# Nanobody edits against a Chlorobiales histidine phosphotransferase

The target was a histidine phosphotransferase from Chlorobiales.

Target sequence: MRIAQDMKKITVHVDAELQDIVPLFLENRRADVAKLTHAVQNGMLTEVYSIAHNLAGTGAGYGFEEISLIGRAMCDALKMNYLDALPPLISRLQTYLDAVEVVYRPSE

Starting nanobody, numbered sequentially along the chain: DVQLQESGGGLVQAGGSLRLSCAASGSVSNFVLMGWWRQAPGKEREFVARIYPNGLTKLADSVKGRFTISIDSAENTLALQMNRLKPEDTAVYYCFAKGANRYWGQGTQVTVSS

Computed backbone of the complex, before any changes:
Amino acid sequence: MRIAQDMKKITVHVDAELQDIVPLFLENRRADVAKLTHAVQNGMLTEVYSIAHNLAGTGAGYGFEEISLIGRAMCDALKMNYLDALPPLISRLQTYLDAVEVVYRPSE
Amino acid sequence: DVQLQESGGGLVQAGGSLRLSCAASGSVSNFVLMGWWRQAPGKEREFVARIYPNGLTKLADSVKGRFTISIDSAENTLALQMNRLKPEDTAVYYCFAKGANRYWGQGTQVTVSS
Repeated sequence: MRIAQDMKKITVHVDAELQDIVPLFLENRRADVAKLTHAVQNGMLTEVYSIAHNLAGTGAGYGFEEISLIGRAMCDALKMNYLDALPPLISRLQTYLDAVEVVYRPSE
Repeated sequence: DVQLQESGGGLVQAGGSLRLSCAASGSVSNFVLMGWWRQAPGKEREFVARIYPNGLTKLADSVKGRFTISIDSAENTLALQMNRLKPEDTAVYYCFAKGANRYWGQGTQVTVSS
């Protein structure tokens, strides 16, 4: 059964020099959604922080500002012990990753 | 702010080897990409090699099998090992790094004589 996938797209322009790594980067971020969901459900807050810190630190460099914003928001929620913010932030990440469409542009 | 400084260029006979180094003022772990580009007189700048944080590398077809790119995190340097050099490798070689911003070195001359 095929799921319809073209209802909403978020176009991200990325330097072509990153095209060799961006698919792997995004696959790892999709795996992070599952890891975050599991970690939140099981109270594994150190793991949540580790993943969120990586999101915050790496997203923008690849051209995915939204990923960095979500990661920072998760880190902030953990610092404030506002754990109820975590599930919506995980959902925001999954929605973004499902919607993103990369267009490569020449570097330089 | 980040600064890149190349070294190791010079004159070498065809068939010889050179090793270029690029020292970075910031931690190399902060970059999503580092690499080398080159420009010969009267020609457009061309890609030579790049390396990603996971260790994946890409080389231009013209240098594949002869050049190797690597990072030494302890010394905070990027290296380009150039073997079996040819006269057409003659160029100014530029170090390049990308994080949130793009950074270029000032270039180092490599001259390969026949």

Every structure, and every gain, loss or lack of change in binding, was computed rather than measured.

## Step 1: glutamate in place of Pro53 and Ala100

Predicted binding improved, and both edits were kept. In the binder's CDR2, Pro53 had only grazed target Tyr62, whereas Glu53 packed against it and formed a hydrogen bond. In CDR3, Glu100 reached target Ala60, though near the like-charged target Glu65. The added contacts plausibly outweighed that repulsion and the loss of binder Arg50's salt bridge to target Asp20.

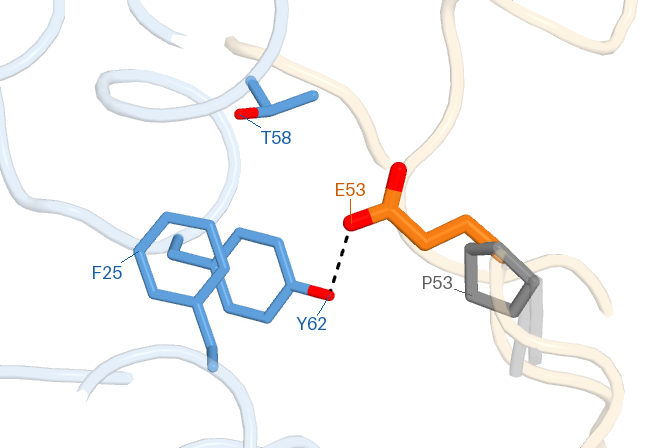
Glutamate (orange) in place of binder Pro53 (gray), with target Phe25, Thr58 and Tyr62 (blue). The close-ups each come from a single predicted structure, whose polar contacts are dashed; the text goes by what most predictions agree on, which may be fewer bonds.

## Step 2: tyrosine in place of Leu33 and Glu53

Computed binding was essentially unchanged, so neither edit was retained. In CDR1, Tyr33 preserved leucine's packing on target Glu17 and Leu18 and added a hydrogen bond to Glu17. Tyr53 packed on target Ile21 and Tyr62 but gave up the hydrogen bond to Tyr62. Binder Lys58 and Lys98 also lost salt bridges, so gains and losses may have cancelled.

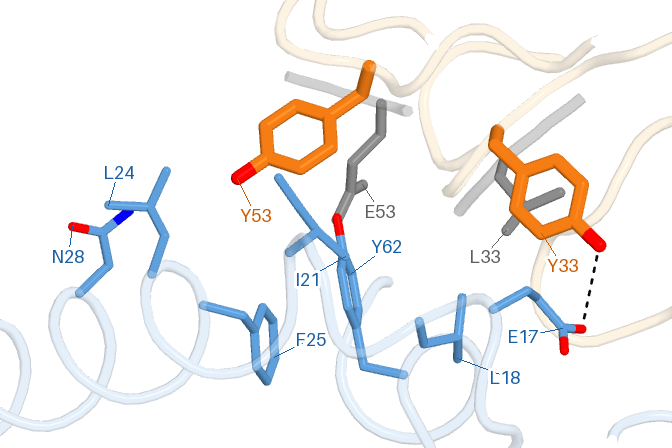
Tyrosine in place of binder Leu33 and Glu53, with target residues including Glu17, Leu18, Ile21 and Tyr62.

## Step 3: aspartate in place of Phe96, tyrosine in place of Arg102

This CDR3 variant was predicted to bind worse and was dropped. It could not be placed reliably on the target. Phe96 had packed on target Glu17, and Arg102 had formed salt bridges with target Asp15 and Glu17. Removing a positive charge and adding a negative one probably suited this acidic patch poorly.

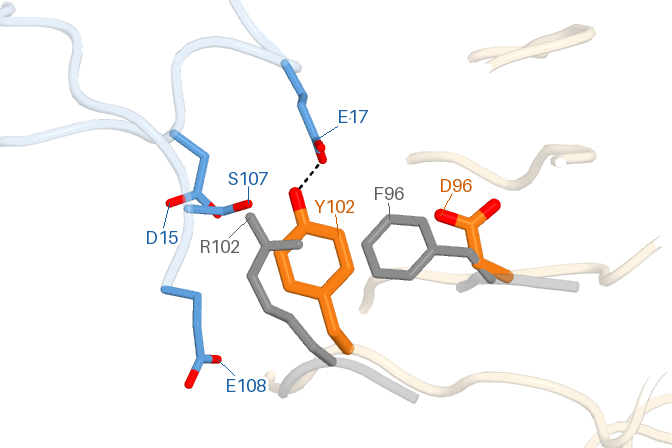
Aspartate in place of binder Phe96 and tyrosine in place of Arg102, near target Asp15 and Glu17.

## Step 4: asparagine in place of Tyr52, aspartate in place of Gly99

Computed binding went up, making this the best design so far. Tyr52 had hydrogen-bonded to the target's Glu17 backbone and packed on Leu18, Asp20 and Ile21, while Asn52 only brushed Ile21 and Tyr62. Asp99, like glycine, scarcely reached target Gly61.

The gain may have arisen nearby: binder Val32 and Glu53 now packed on target Thr58, and Arg50 regained its salt bridge to target Asp20. A smaller residue at 52 perhaps let the binder settle differently, although neither edit was tested alone.

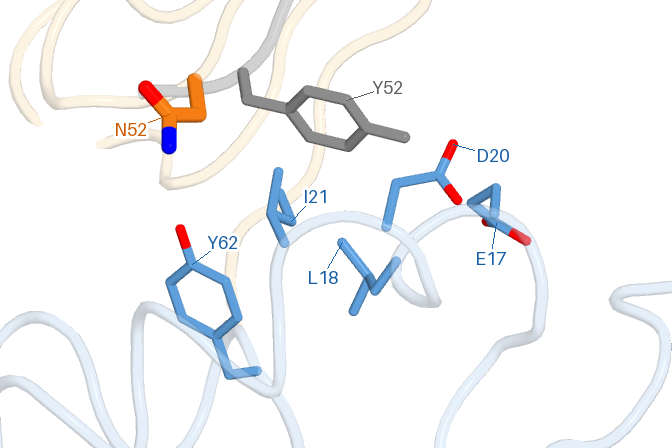
Asparagine in place of binder Tyr52, with target Glu17, Leu18, Asp20, Ile21 and Tyr62.

## Step 5: arginine in place of Glu53 and Lys98

Predicted binding was sharply reduced, and the pair was discarded. No dependable model of the complex emerged. Glu53 had packed on target Thr58 and Tyr62 and hydrogen-bonded to the latter, while Lys98 had paired with target Asp15. Position 98 kept its charge, making the reversal at 53 the likelier cause.

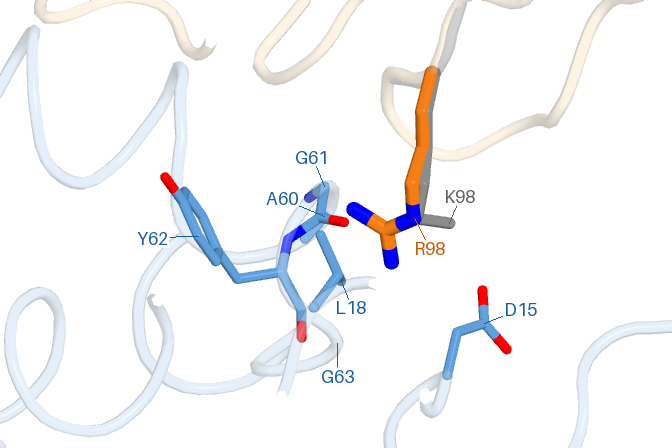
Arginine in place of binder Lys98, laid onto the earlier design's pose near target Asp15, Leu18 and Gly61.

## Step 6: arginine in place of Lys58, lysine in place of Asp99

The variant was predicted to bind far worse and was set aside, its position on the target uncertain. Arginine could in principle have maintained binder Lys58's salt bridge to target Asp20. Suspicion therefore fell on the charge reversal at 99, though Asp99's faint contact with target Gly61 offered no explanation.

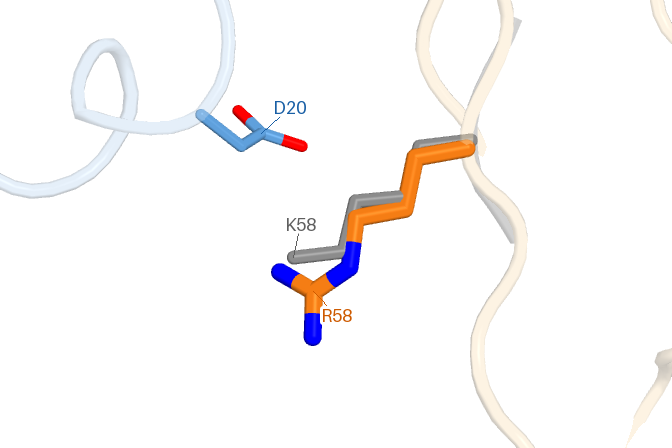
Arginine in place of binder Lys58, with target Asp20.

## Step 7: isoleucine in place of Leu33, tyrosine in place of Asp99

Computed binding went down steeply, and the best design so far stood. The variant had no reliable pose. Isoleucine branches closer to the backbone and may have disturbed Leu33's packing on target Glu17 and Leu18. Alternatively, Asp99 mattered more than its contacts suggested, since both of its replacements came with large losses.

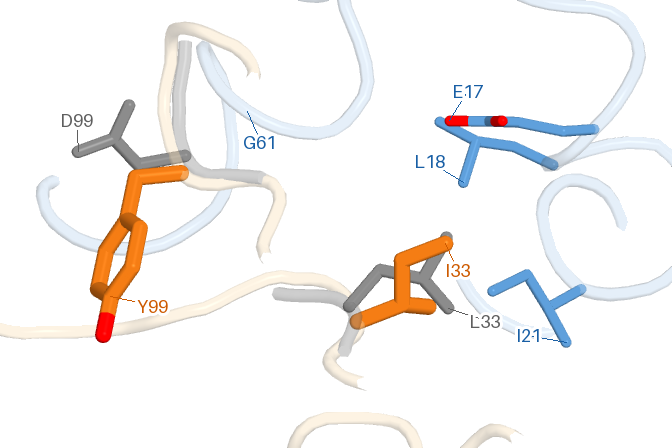
Isoleucine in place of binder Leu33 and tyrosine in place of Asp99, with target Glu17, Leu18, Ile21 and Gly61.

## Step 8: histidine in place of Leu33, tyrosine in place of Asn52

Predicted binding was greatly reduced, so neither edit was carried forward. The complex could not be modelled with confidence. Histidine put a polar ring where leucine had packed on target Glu17 and Leu18, and restoring tyrosine may have undone the fit reached in step 4.

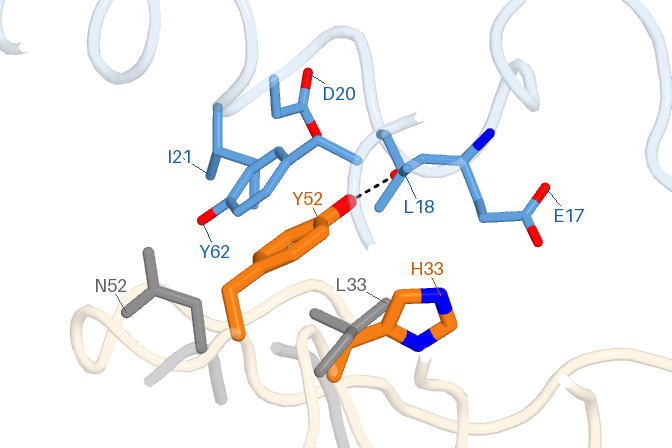
Histidine in place of binder Leu33 and tyrosine in place of Asn52, with target Glu17, Leu18, Asp20, Ile21 and Tyr62.

## Step 9: lysine in place of Arg50, methionine in place of Asn54

This CDR2 pair was predicted to bind far better and became the best design so far. Lys50 kept the salt bridge to target Asp20, added a hydrogen bond to the Glu17 backbone and packed on Ile21. Binder Leu56 also reached target Ile21, and framework Trp37 reached Glu17.

Met54 only grazed target Asn28, where Asn54 had made no lasting contact. The slimmer lysine therefore seemed the likelier contributor, perhaps by allowing a closer approach.

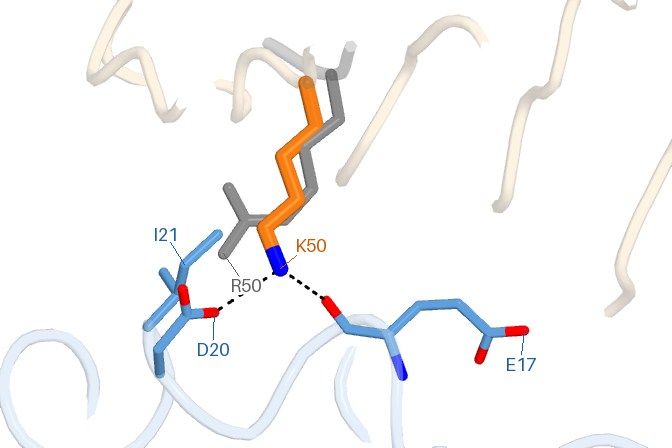
Lysine in place of binder Arg50, with target Glu17, Asp20 and Ile21.

## Step 10: glutamine in place of Val32, arginine in place of Phe96

Computed binding went down heavily, and both edits were rejected. No trustworthy pose was found. Val32 had rested on target Thr58, Gly61 and Tyr62, a surface that probably suited a compact nonpolar side chain. Arg96 offered a charge complementary to target Glu17 but removed the ring that had packed there.

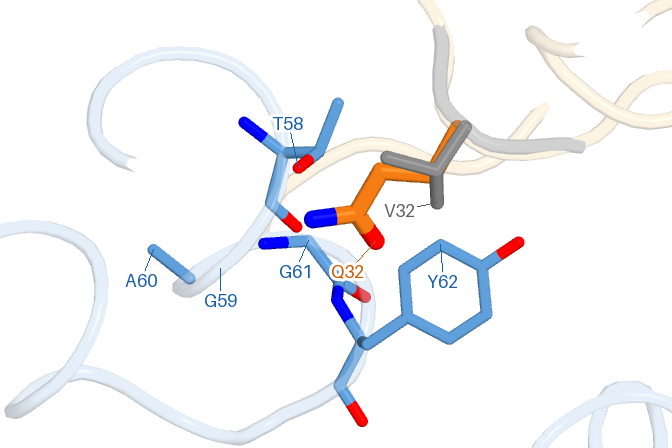
Glutamine in place of binder Val32, laid onto the earlier design's pose near target Thr58, Gly61 and Tyr62.

## Step 11: threonine in place of Lys50, lysine in place of Arg102

The result was a design predicted to bind much worse, which was not kept. Short, uncharged Thr50 made none of lysine's contacts with target Glu17, Asp20 and Ile21. Lys102 retained the salt bridges to target Asp15 and Glu17, losing only the packing on Glu17, so position 50 probably accounted for more of the decline.

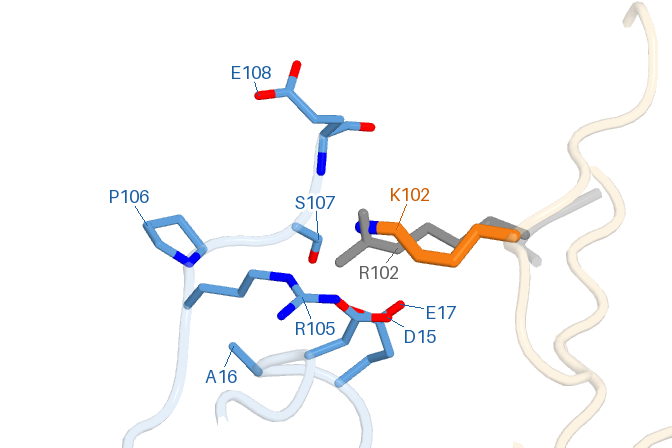
Lysine in place of binder Arg102, with target residues including Asp15 and Glu17.

## Step 12: arginine in place of Lys50, tyrosine in place of Asn52

Predicted binding was strongly reduced by these two reversions, and they were dropped. Arg50 packed on target Glu17 but lacked lysine's salt bridge and backbone hydrogen bond. Tyr52 recovered its backbone hydrogen bond and broad packing, yet lost the hydrogen bond that Asn52 had by then formed with target Tyr62. Binder Val32 and Glu53 left target Thr58, suggesting that the bulkier pair displaced neighboring contacts.

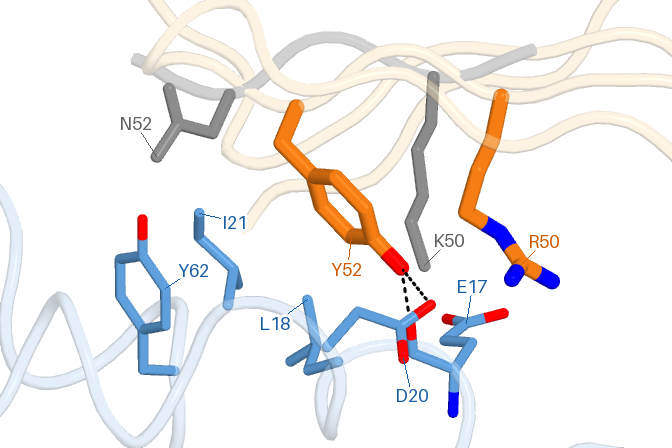
Arginine in place of binder Lys50 and tyrosine in place of Asn52, with target Glu17, Leu18, Asp20, Ile21 and Tyr62.

## Step 13: phenylalanine in place of Val32, serine in place of Asn52

Computed binding went down sharply, leaving the best design so far unchanged. The variant's placement was unresolved. Phenylalanine may have been too large for valine's site against target Thr58, Gly61 and Tyr62, and serine too short to preserve the hydrogen bond to Tyr62.

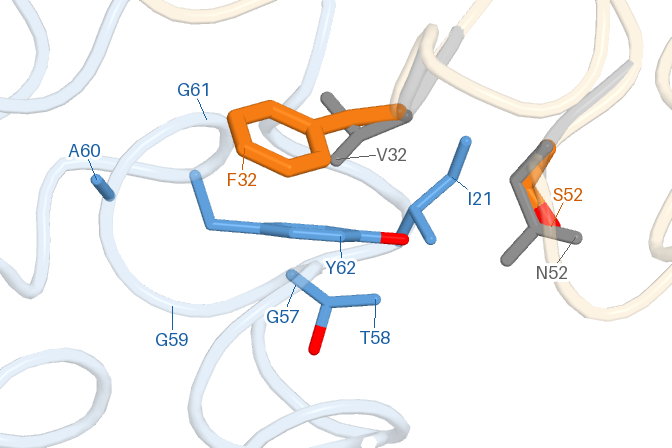
Phenylalanine in place of binder Val32 and serine in place of Asn52, laid onto the earlier design's pose near target Ile21, Thr58, Gly61 and Tyr62.

## Step 14: glutamine in place of Lys50, tryptophan in place of Arg102

This variant was predicted to bind far worse and was discarded. It yielded no convincing complex. Both replacements were neutral, so neither could supply the salt bridges that Lys50 had made to target Asp20, and Arg102 to target Asp15 and Glu17.

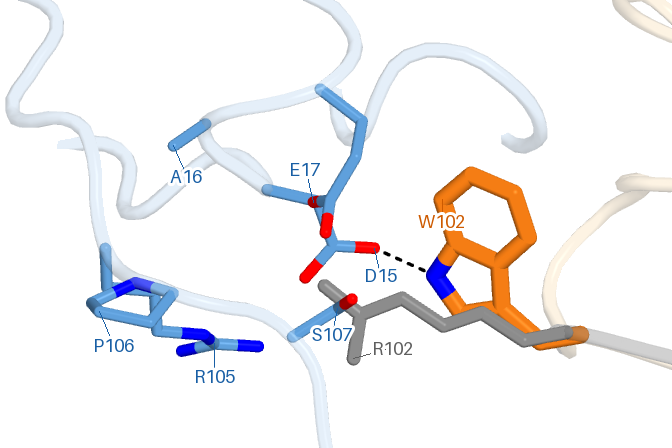
Tryptophan in place of binder Arg102, with target residues including Asp15 and Glu17.

## Step 15: arginine in place of Lys50 and Glu100

Predicted binding was reduced, and the edits were not adopted. Arg50 held the salt bridge to target Asp20 but lost the Glu17 backbone bond and Ile21 packing. Binder Leu33, Trp37 and Leu56 each lost a contact too. Arg100 still packed on target Ala60 and gained a salt bridge to Glu65, possibly offset by repulsion from target Arg72.

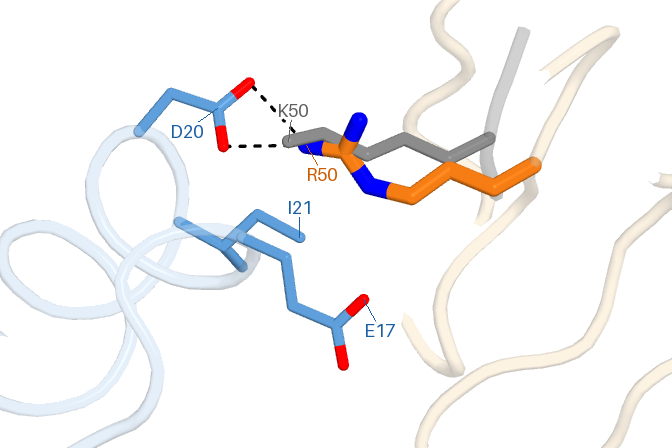
Arginine in place of binder Lys50, with target Glu17, Asp20 and Ile21.

## Step 16: alanine in place of Lys58, leucine in place of Arg102

Computed binding went down by a wide margin, and the pair was rejected. No reliable pose was obtained. Lys58 had lain against target Asp20, and Arg102 had bridged target Asp15 and Glu17. Nonpolar replacements presumably left these carboxylates with too few partners.

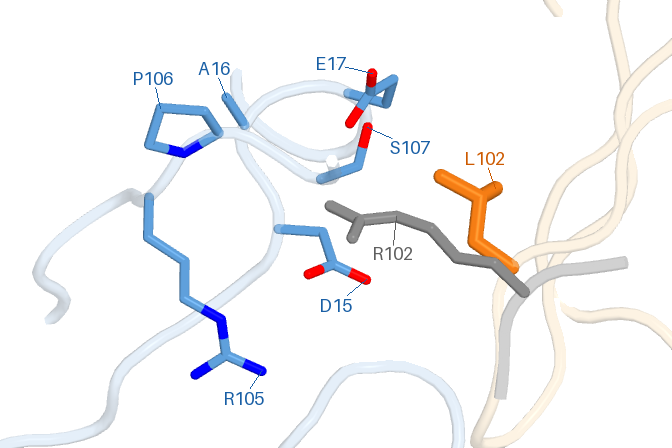
Leucine in place of binder Arg102, with target residues including Asp15 and Glu17.

## Step 17: arginine in place of Lys58 and Lys98

Predicted binding improved, and both edits were carried forward. Arg58 formed a salt bridge with target Asp20, where lysine had by then only packed. Arg98 kept lysine's contacts with target Asp15 and Leu18, adding a salt bridge to Glu17 and a hydrogen bond to the Gly61 backbone. Arginine's broad charged tip can serve several partners at once.

Both edits had appeared in the losses of steps 5 and 6, suggesting that the accompanying edits or the earlier background were responsible there.

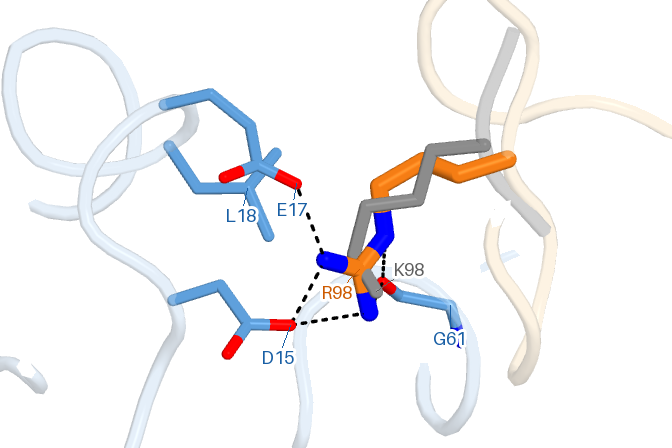
Arginine in place of binder Lys98, with target Asp15, Glu17, Leu18 and Gly61.

## Step 18: serine in place of Asn52, lysine in place of Arg58

The variant was predicted to bind much worse and was not retained. Ser52 packed on target Ile21 but lacked the hydrogen bond to Tyr62, and Lys58 scarcely reached target Asp20. Binder Arg98 also lost its bond to the target's Gly61 backbone, suggesting a wider loosening.

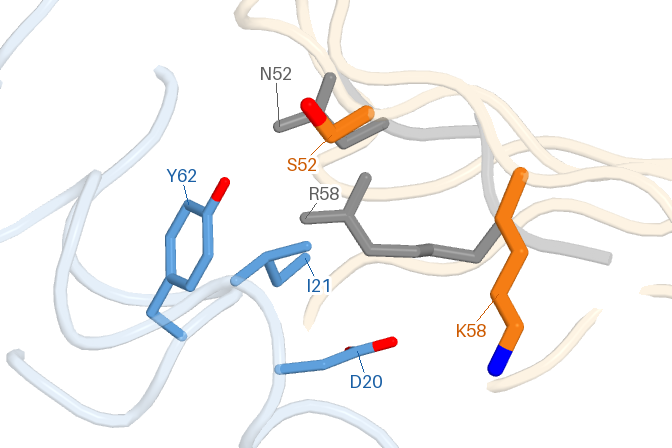
Serine in place of binder Asn52 and lysine in place of Arg58, with target Asp20, Ile21 and Tyr62.

## The final design and the target's preferences

The best design overall came from step 17 and combined the edits of steps 1, 4, 9 and 17. It was predicted to bind far better than the starting nanobody, with a confidently modelled interface.

Final sequence: DVQLQESGGGLVQAGGSLRLSCAASGSVSNFVLMGWWRQAPGKEREFVAKINEMGLTRLADSVKGRFTISIDSAENTLALQMNRLKPEDTAVYYCFARDENRYWGQGTQVTVSS

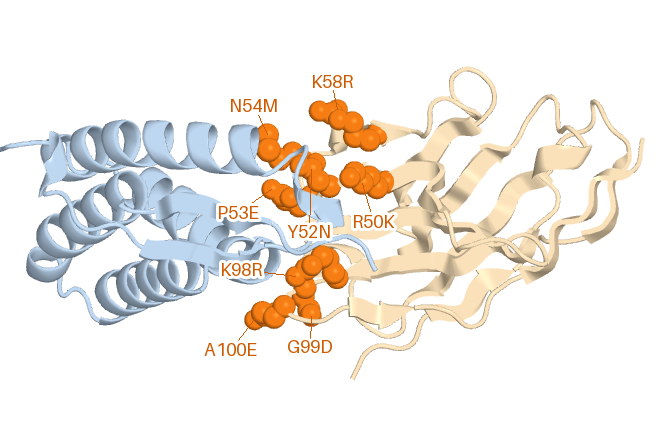
The final complex, with the target pale blue, the binder pale orange and side chains that differ from the start as orange spheres.

Because edits came in pairs, individual preferences remained inferences. The predictions favored positive side chains facing the target's acidic residues: binder Arg98 and Arg102 at Asp15 and Glu17, and Lys50 and Arg58 at Asp20. Shape mattered too, with lysine favored at 50, where it also bonded to the target's Glu17 backbone.

At target Tyr62, the predictions favored hydrogen-bonding partners, binder Asn52 and Glu53, beside a compact Val32 that packed on target Thr58, Gly61 and Tyr62. Binder Leu33, Trp37, Leu56 and Phe96 supplied packing around target Glu17, Leu18 and Ile21, and Glu100 rested on target Ala60.

The predictions argued against uncharged residues at binder positions 50 and 102, larger ones at 32, charged ones at 96, tyrosine or serine at 52, and arginine at 53. They also favored keeping Asp99, although its contacts did not show why.